# Designing a minibinder against ribonuclease VapC

The target is ribonuclease VapC from Actinomycetota: MTVVVDTNVVLAALDPHDEEHARALAWYDLVDEDLVTTPLAVAEMDYLVARRSGRPGTQLLMTDLEAGALQVRWWATAMIETLAIARRWPELGLTDASLLALAPVVRTDRIATFDRRHFDAPRTADGDHFTLLP

The starting minibinder is: SEEEEELEEEYEEAKENLDQLESFEEYADRVNTPEQEELVEQFKQALKIFKDLLAQAGDDPDIKRAAVRVKRFLRRLVRRLLRKFREEVFKKLQ

Co-folded model of the target and the binder:
């Protein structure tokens, strides 16, 4: 089983001062599913980690990515599919749209995010709501 | 079937993980401490098992399922080891 991981969950897991740190870390360390994200989300993580914690934070992020703690997927039509979703749901940024594009590619309805608002209107290919974690 | 197609996709993805997991083994050896030795040993043993399953799998779906499960266990160990490495660094700085 696979979970698509949003930026804010990764930020919370990496940063001990994040108010959601304990919750994110408990889930992140114990999850027995594949964790995947997109390069757009990684770019957002990098930008926000740099602003919060500077180079020490971005070094931790790079170490986690190099080790495969979080997998990154970008397939041949990923940008086209992301843009289609962003045009259909204009309130989403391209990062969130890329996560929604990834979900059917990895055959999941499960998204790890603390921002439930962005994911309540879009639907899976079967017409169901996404399952939001933690 | 959809279940067979999903297994094949998961198995092929798991095979692509091998280089990254071997690179992590090298990293873990470099940063290993006595407090983390048990987890590092678990990772090494699981990695050996993963390689053996990849070598044996052929078209056997049971071995492919086992390989995917061991890959997920390896990923979980990666996350746990990375957390412990960060905790050790923060303890020494305080």
């Amino acid at each position: 089983m696979t979970v698509v991981v949003d930026t804010n969950v990764v930020l919370a897991a990496l940063d001990p001062h994040d108010e959601e740190h304990a919750r994110a870390l408990a889930w992140y360390d114990l999850v027995d599913e594949d964790l995947v994200t997109t390069p757009l989300a990684v770019a957002e993580m990098d930008y926000l980690v740099a602003r919060r914690s500077g180079r020490p934070g971005t070094q931790l992020l790079m170490t986690d990515l190099e080790a495969g703690a979080l997998q990154v997927r970008w397939w041949a039509t990923a940008m086209i599919e992301t843009l289609a979703i962003a045009r259909r749901w204009p309130e989403l940024g391209l990062t969130d749209a890329s996560l929604l594009a990834l979900a059917p590619v990895v055959r999941t309805d499960r998204i790890a995010t603390f921002d439930r608002r962005h994911f309540d209107a879009p639907r899976t290919a079967d017409g169901d709501h996404f399952t939001l974690l933690p | 079937s959809e279940e067979e197609e999903e297994l094949e996709e998961e198995y092929e993805e798991a095979k692509e993980n091998l280089d990254q997991l071997e690179s992590f083994e090298e990293y873990a050896d470099r940063v290993n401490t006595p407090e983390q030795e048990e987890l590092v040993e678990q990772f090494k043993q699981a990695l050996k098992i993963f390689k053996d399953l990849l070598a044996q799998a052929g078209d056997d779906p049971d071995i492919k399922r086992a390989a995917v499960r061991v890959k997920r266990f390896l990923r979980r160990l990666v996350r746990r080891l990375l957390r412990k490495f960060r905790e050790e660094v923060f303890k020494k700085l305080q």

Every structure and every effect on binding described here comes from computation rather than experiment.

## Helix 3 along the target surface

The first mutant carries the binder mutations K71L, V78F and R86L, and its predicted affinity falls far below that of the starting design, our initial incumbent. Originally, binder K71 and R86 form salt bridges with target D34 and D64, while V78 rests against target A67. Leucine cannot pair with an acid, and phenylalanine needs more room than valine. Any of these could matter, but the mutant cannot be placed reliably on the target, so its contacts are unknown.

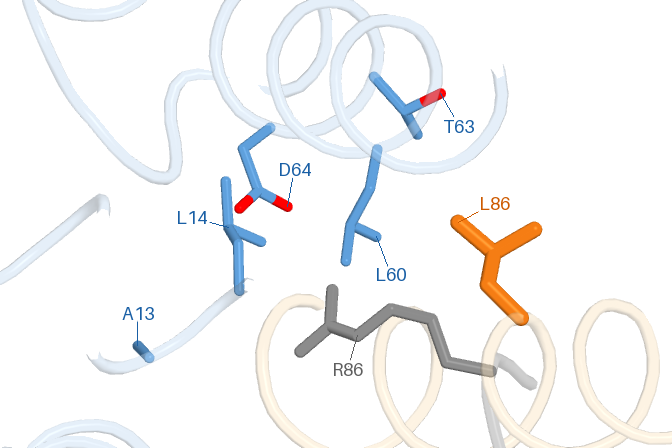
R86L near target L14, L60 and D64, with the old side chain in gray, the new one in orange and target residues in blue. Here and below, any dashes link polar atoms that lie close in one sampled model; the text counts only contacts that most of the models share.

With R79L and F90D, computed binding goes down sharply. Binder R79 normally hydrogen-bonds to the backbone of target Y28 and V31 and lies against L35 and A69, while binder F90 touches target P16. The mutations remove hydrogen-bond donors from one site and put a charge at a nonpolar contact in the other. Both are plausible costs, though the position of this mutant is also uncertain.

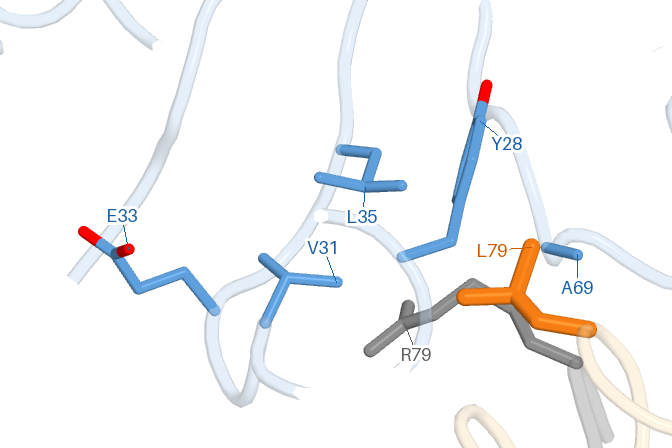
R79L near target Y28, V31, L35 and A69.

The pair E2W and R76L is predicted to be tolerated, with no clear gain, so the incumbent stays. Binder E2 only grazes target R107, and tryptophan finds no stable partner. At position 76, leucine settles against target D29 and L30, which arginine merely brushes. Neither original side chain contributes much contact here, which may explain the indifference.

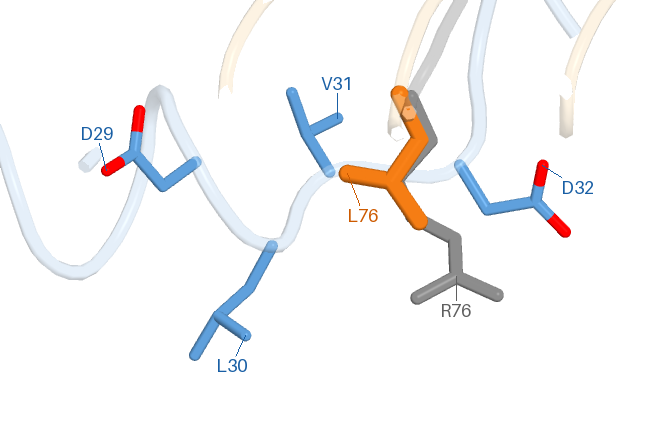
R76L beside target D29, L30, V31 and D32.

A mutant combining V78W and R86K is predicted to bind worse, and its placement is unreliable. Tryptophan may be too large for the spot where valine meets target A67. Lysine keeps the charge that binder R86 offers target D64, but has less reach and fewer hydrogen-bond donors. The two effects cannot be separated.

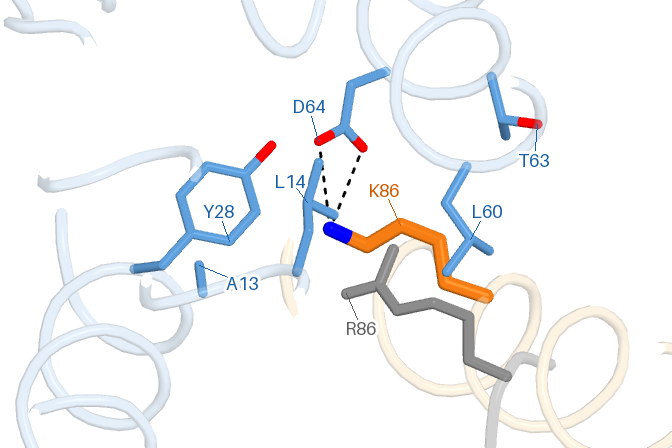
R86K near target L14, L60 and D64.

## Helix 1 and the target's arginines

Predicted affinity rises greatly with E6F and E9R, and this mutant becomes the incumbent. Where binder E6 touches only target R107, phenylalanine lies against both V106 and R107. An aromatic ring suits this combination of a nonpolar side chain and a flat guanidinium group. Position 9 gives up its salt bridge to target R107 and just skims V105, but binder E3 takes over the pairing. Binder E10 also gains a salt bridge to target R73, and binder E13 contacts that same arginine. The benefit probably reflects this wider rearrangement and cannot be assigned to either mutation alone.

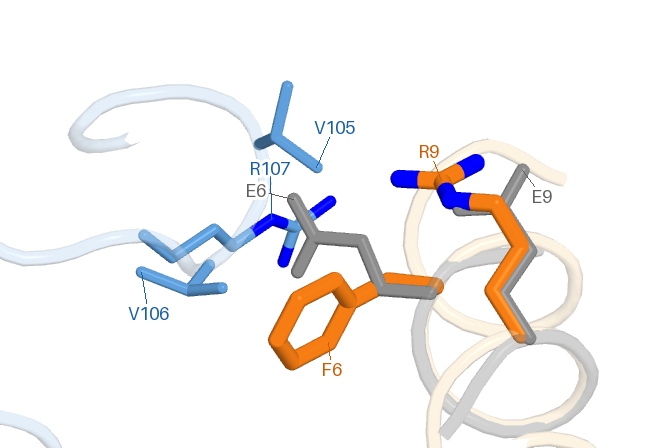
E6F and E9R near target V105, V106 and R107, with the old binder laid onto the new pose.

Together, E10Q and F85Q are predicted to be highly damaging. In the incumbent, binder E10 pairs with target R73, and binder F85 covers target Q59, L60 and T63. Neither glutamine holds a lasting contact, as one lacks the charge and the other the broad nonpolar face. The salt bridge from binder E3 to target R107 disappears too, suggesting a wider loosening of helix 1.

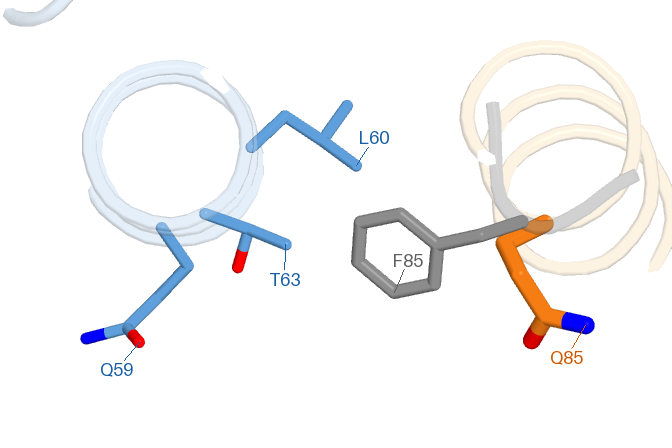
F85Q beside target Q59, L60 and T63.

## Around target D32, D34 and R107

The triple mutant E13V, K71R and R76K is predicted to bind better, and these mutations join E6F and E9R in the incumbent. Valine preserves the contact with target R73, and lysine at 76 preserves a salt bridge to target D32. At position 71, arginine gives up lysine's bonds to target D34 and Q71 and only brushes G68. Binder R75 now pairs with target D34, touches A69 and hydrogen-bonds to the G68 backbone in place of A67. The mutated residues add little themselves, so the gain may come through this neighbor.

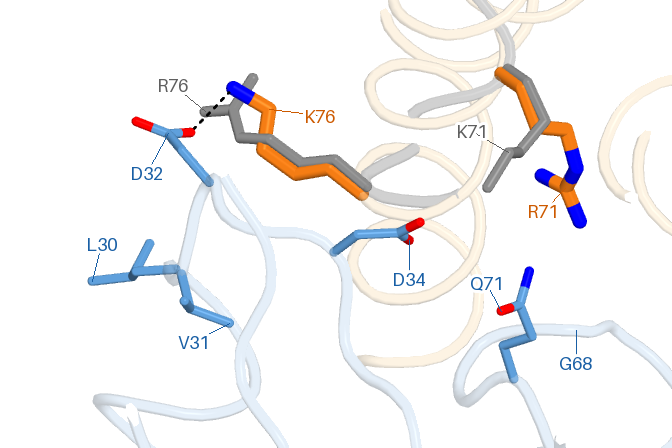
R76K and K71R near target D32, D34, G68 and Q71.

Computed binding is essentially unchanged by E3D and Q45K, which are not carried forward. Aspartate is shorter than glutamate but still forms the salt bridge with target R107, so charge seems to matter more than length here. Position 45, on binder helix 2, has no persistent target contact with either side chain.

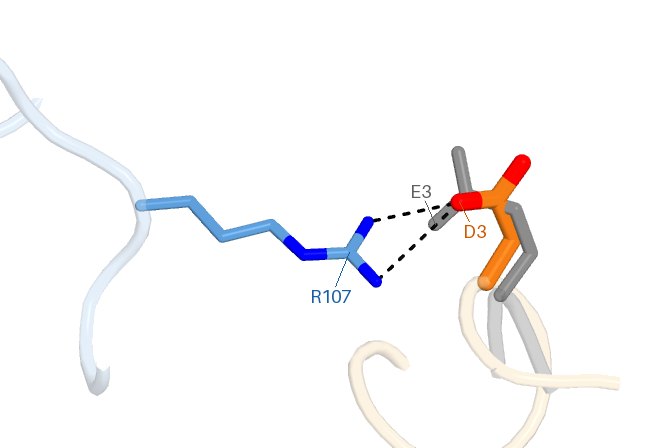
E3D beside target R107.

## The patch around target L60 and D64

R80K with R86A makes predicted affinity fall steeply. Binder R80 only skims target D29 and L30, so little is visibly lost when lysine fails to engage them. Binder R86, however, now bridges target D29 and D64 while lying against Y28 and L60, and alanine retains just a faint touch on L60. Binder R79 also loses backbone hydrogen bonds to target Y28 and A69. The truncation at 86 is the likelier cause, although it is not tested alone.

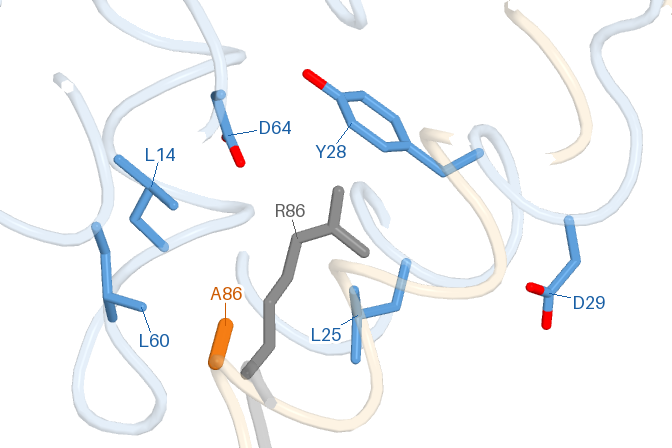
R86A near target Y28, D29, L60 and D64.

The mutant with R9Q and R86Y is predicted to bind much worse. Position 9 is marginal with either residue. Tyrosine contacts target L14 and L60 and hydrogen-bonds to D64, but cannot replace arginine's salt bridges. The binder also shifts, and helix 1 loses its salt bridges to target R73 and R107. Taken with the leucine, lysine and alanine mutants, this suggests that position 86 needs both the charge and the shape of arginine.

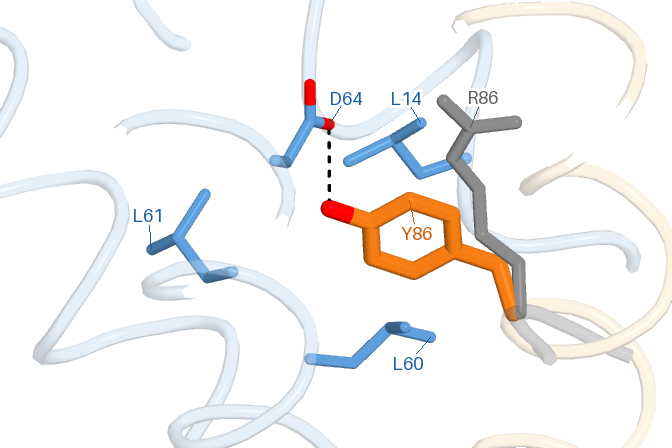
R86Y near target L14, L60 and D64, with the old binder laid onto the new pose.

Computed binding goes down a long way when F6L accompanies F90L. At position 6, leucine keeps target R107 but loses V106, and the salt bridges from binder E3 and E10 vanish. At position 90, leucine reaches the same target residues as phenylalanine: L14, P16, H21, L25 and L60. The visible losses thus point toward helix 1, although a smaller side chain might also fill the patch at 90 less well.

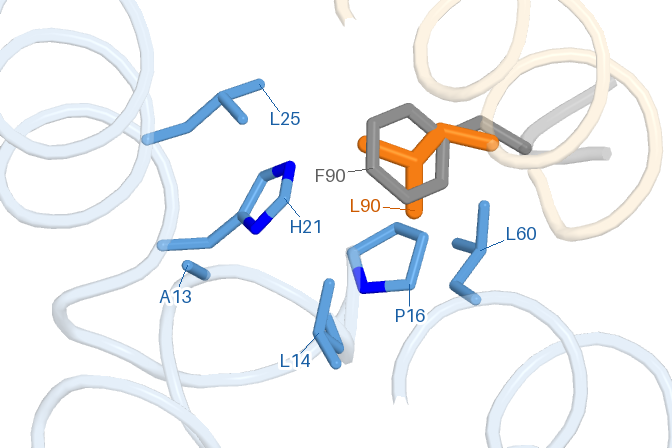
F90L among target L14, P16, H21, L25 and L60.

## The target surface from A67 to Q71

The combination of R71L and R79M is predicted to be severely damaging. Position 71 loses only a glancing contact with target G68. Methionine at 79 still lies against target Y28 and A69, but cannot donate arginine's hydrogen bonds to the backbone of Y28, V31 and A69. Binder R75 also lets go of the target G68 backbone. As with R79L, a nonpolar side chain appears to be a poor substitute where backbone carbonyls need partners.

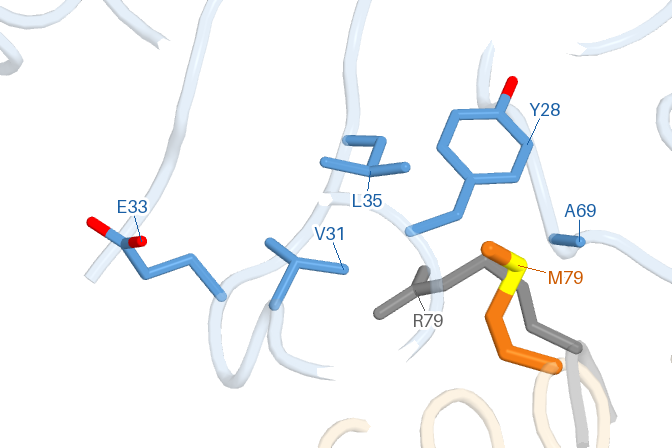
R79M near target Y28, V31, L35 and A69.

Predicted affinity falls with R75N, R83L and V89A. The short, neutral asparagine loses arginine's salt bridge to target D34 and its hydrogen bond to the G68 backbone. Leucine at 83 exchanges a salt bridge with target D29 for contact with L25, and alanine at 89 no longer reaches target P56 and L60. Binder R71 and R80 pick up target D34 and D29, respectively, but apparently do not make up for the combined losses.

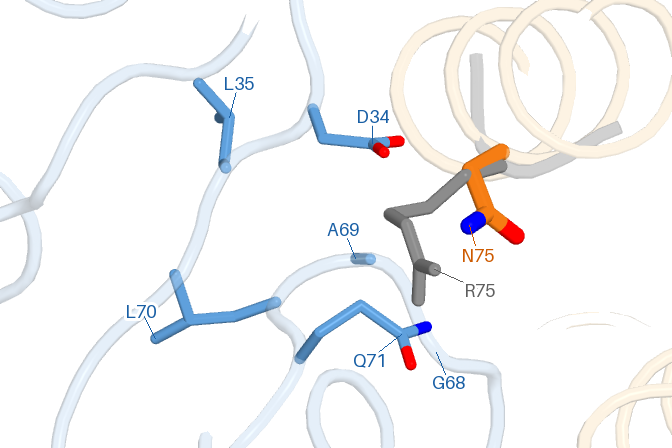
R75N near target D34, G68, A69 and Q71.

For E3R with R75L, computed binding goes down. Reversing the charge at position 3 ends the salt bridge with target R107. Leucine at 75 contacts target G68 and Q71 but, like asparagine, lacks arginine's polar bonds to D34 and G68. Binder R71 again steps in at target D34 without restoring the predicted affinity, and either mutation could be responsible.

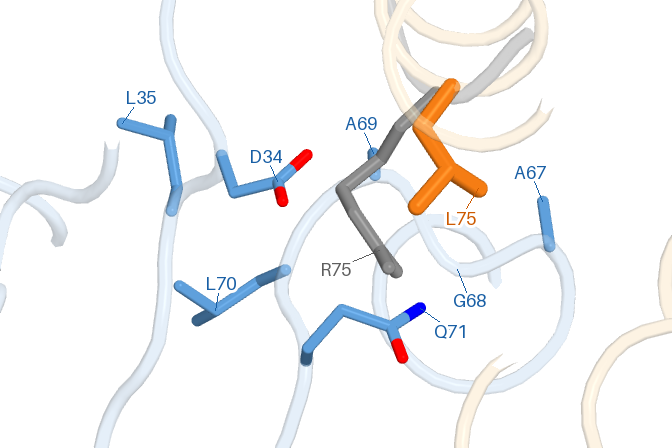
R75L near target D34, G68 and Q71.

The mutant carrying E2I and L82V is predicted to bind far worse and has no dependable placement. In the incumbent, binder E2 hydrogen-bonds to target R107 through its own backbone, which isoleucine could in principle also do. Binder L82 rests on target T63 and D64. Valine is shorter and less favorable in a helix, so it may weaken that fit, but there are no new contacts to confirm this.

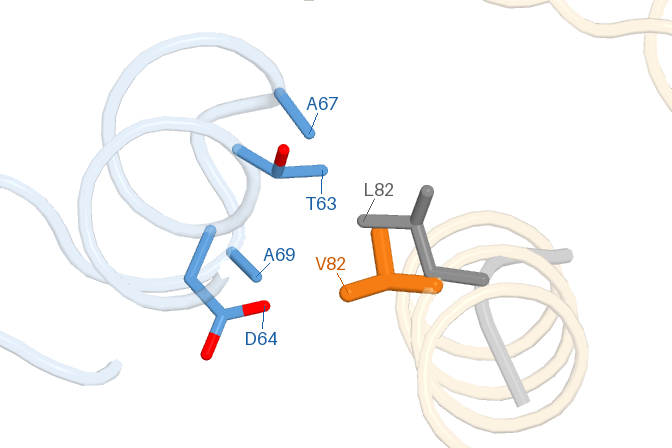
L82V near target T63, D64 and A67.

Finally, predicted affinity falls with E2Q and V78L. Glutamine keeps the backbone hydrogen bond to target R107, and leucine touches target A67 and A69 just as valine does, so the direct contacts do not explain the result. Nearby, binder R75 loses target A69 and binder R79 loses target Y28. Extra bulk at 78 may disturb these neighbors, which would also fit the phenylalanine and tryptophan mutants.

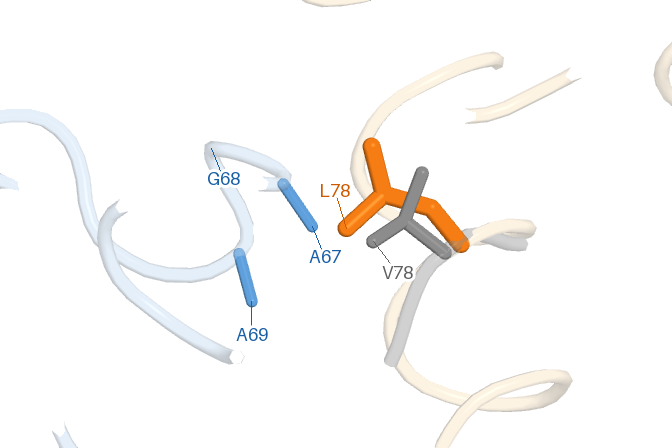
V78L beside target A67, G68 and A69.

## What the target asks of a binder

The best design carries E6F, E9R, E13V, K71R and R76K. It has a confidently modelled interface and is predicted to bind far better than the starting design.

Its sequence is: SEEEEFLEREYEVAKENLDQLESFEEYADRVNTPEQEELVEQFKQALKIFKDLLAQAGDDPDIKRAAVRVRRFLRKLVRRLLRKFREEVFKKLQ

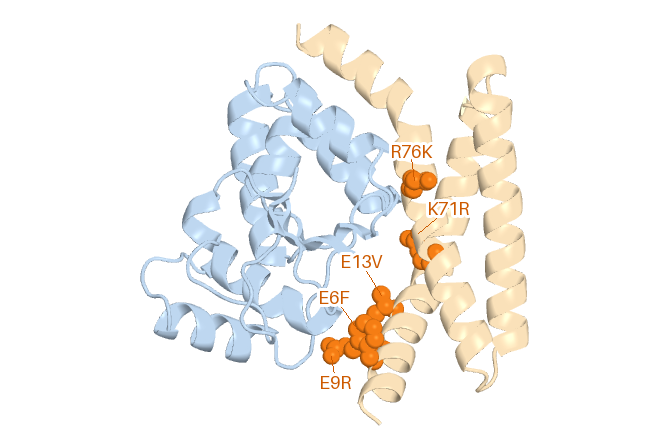
The final complex, with the target in pale blue, the binder in pale orange and side chains that differ from the start as orange spheres.

Since every mutant combines mutations, preferences at single positions remain inferences. On binder helix 3, the predictions favor arginine at 75 for target D34 and the G68 backbone, at 79 for the backbone of target Y28, V31 and A69, and at 86 for target D29 and D64. Binder K76 and R83 add salt bridges to target D32 and D29. Around these charges, the models favor well-fitted nonpolar residues: a small valine at 78, leucine at 82, and F85, V89 and F90 around target L60.

On binder helix 1, the predictions favor phenylalanine at 6 against target V106 and R107, either acidic residue at 3 for target R107, and glutamate at 10 for target R73. Binder Q20 and F24 also contact the target around A67, but are never varied.

The changes to avoid, by these predictions, are replacing binder R75, R79 or R86, enlarging position 78, shrinking the nonpolar contacts or making them polar, and removing the acids that face the target's arginines.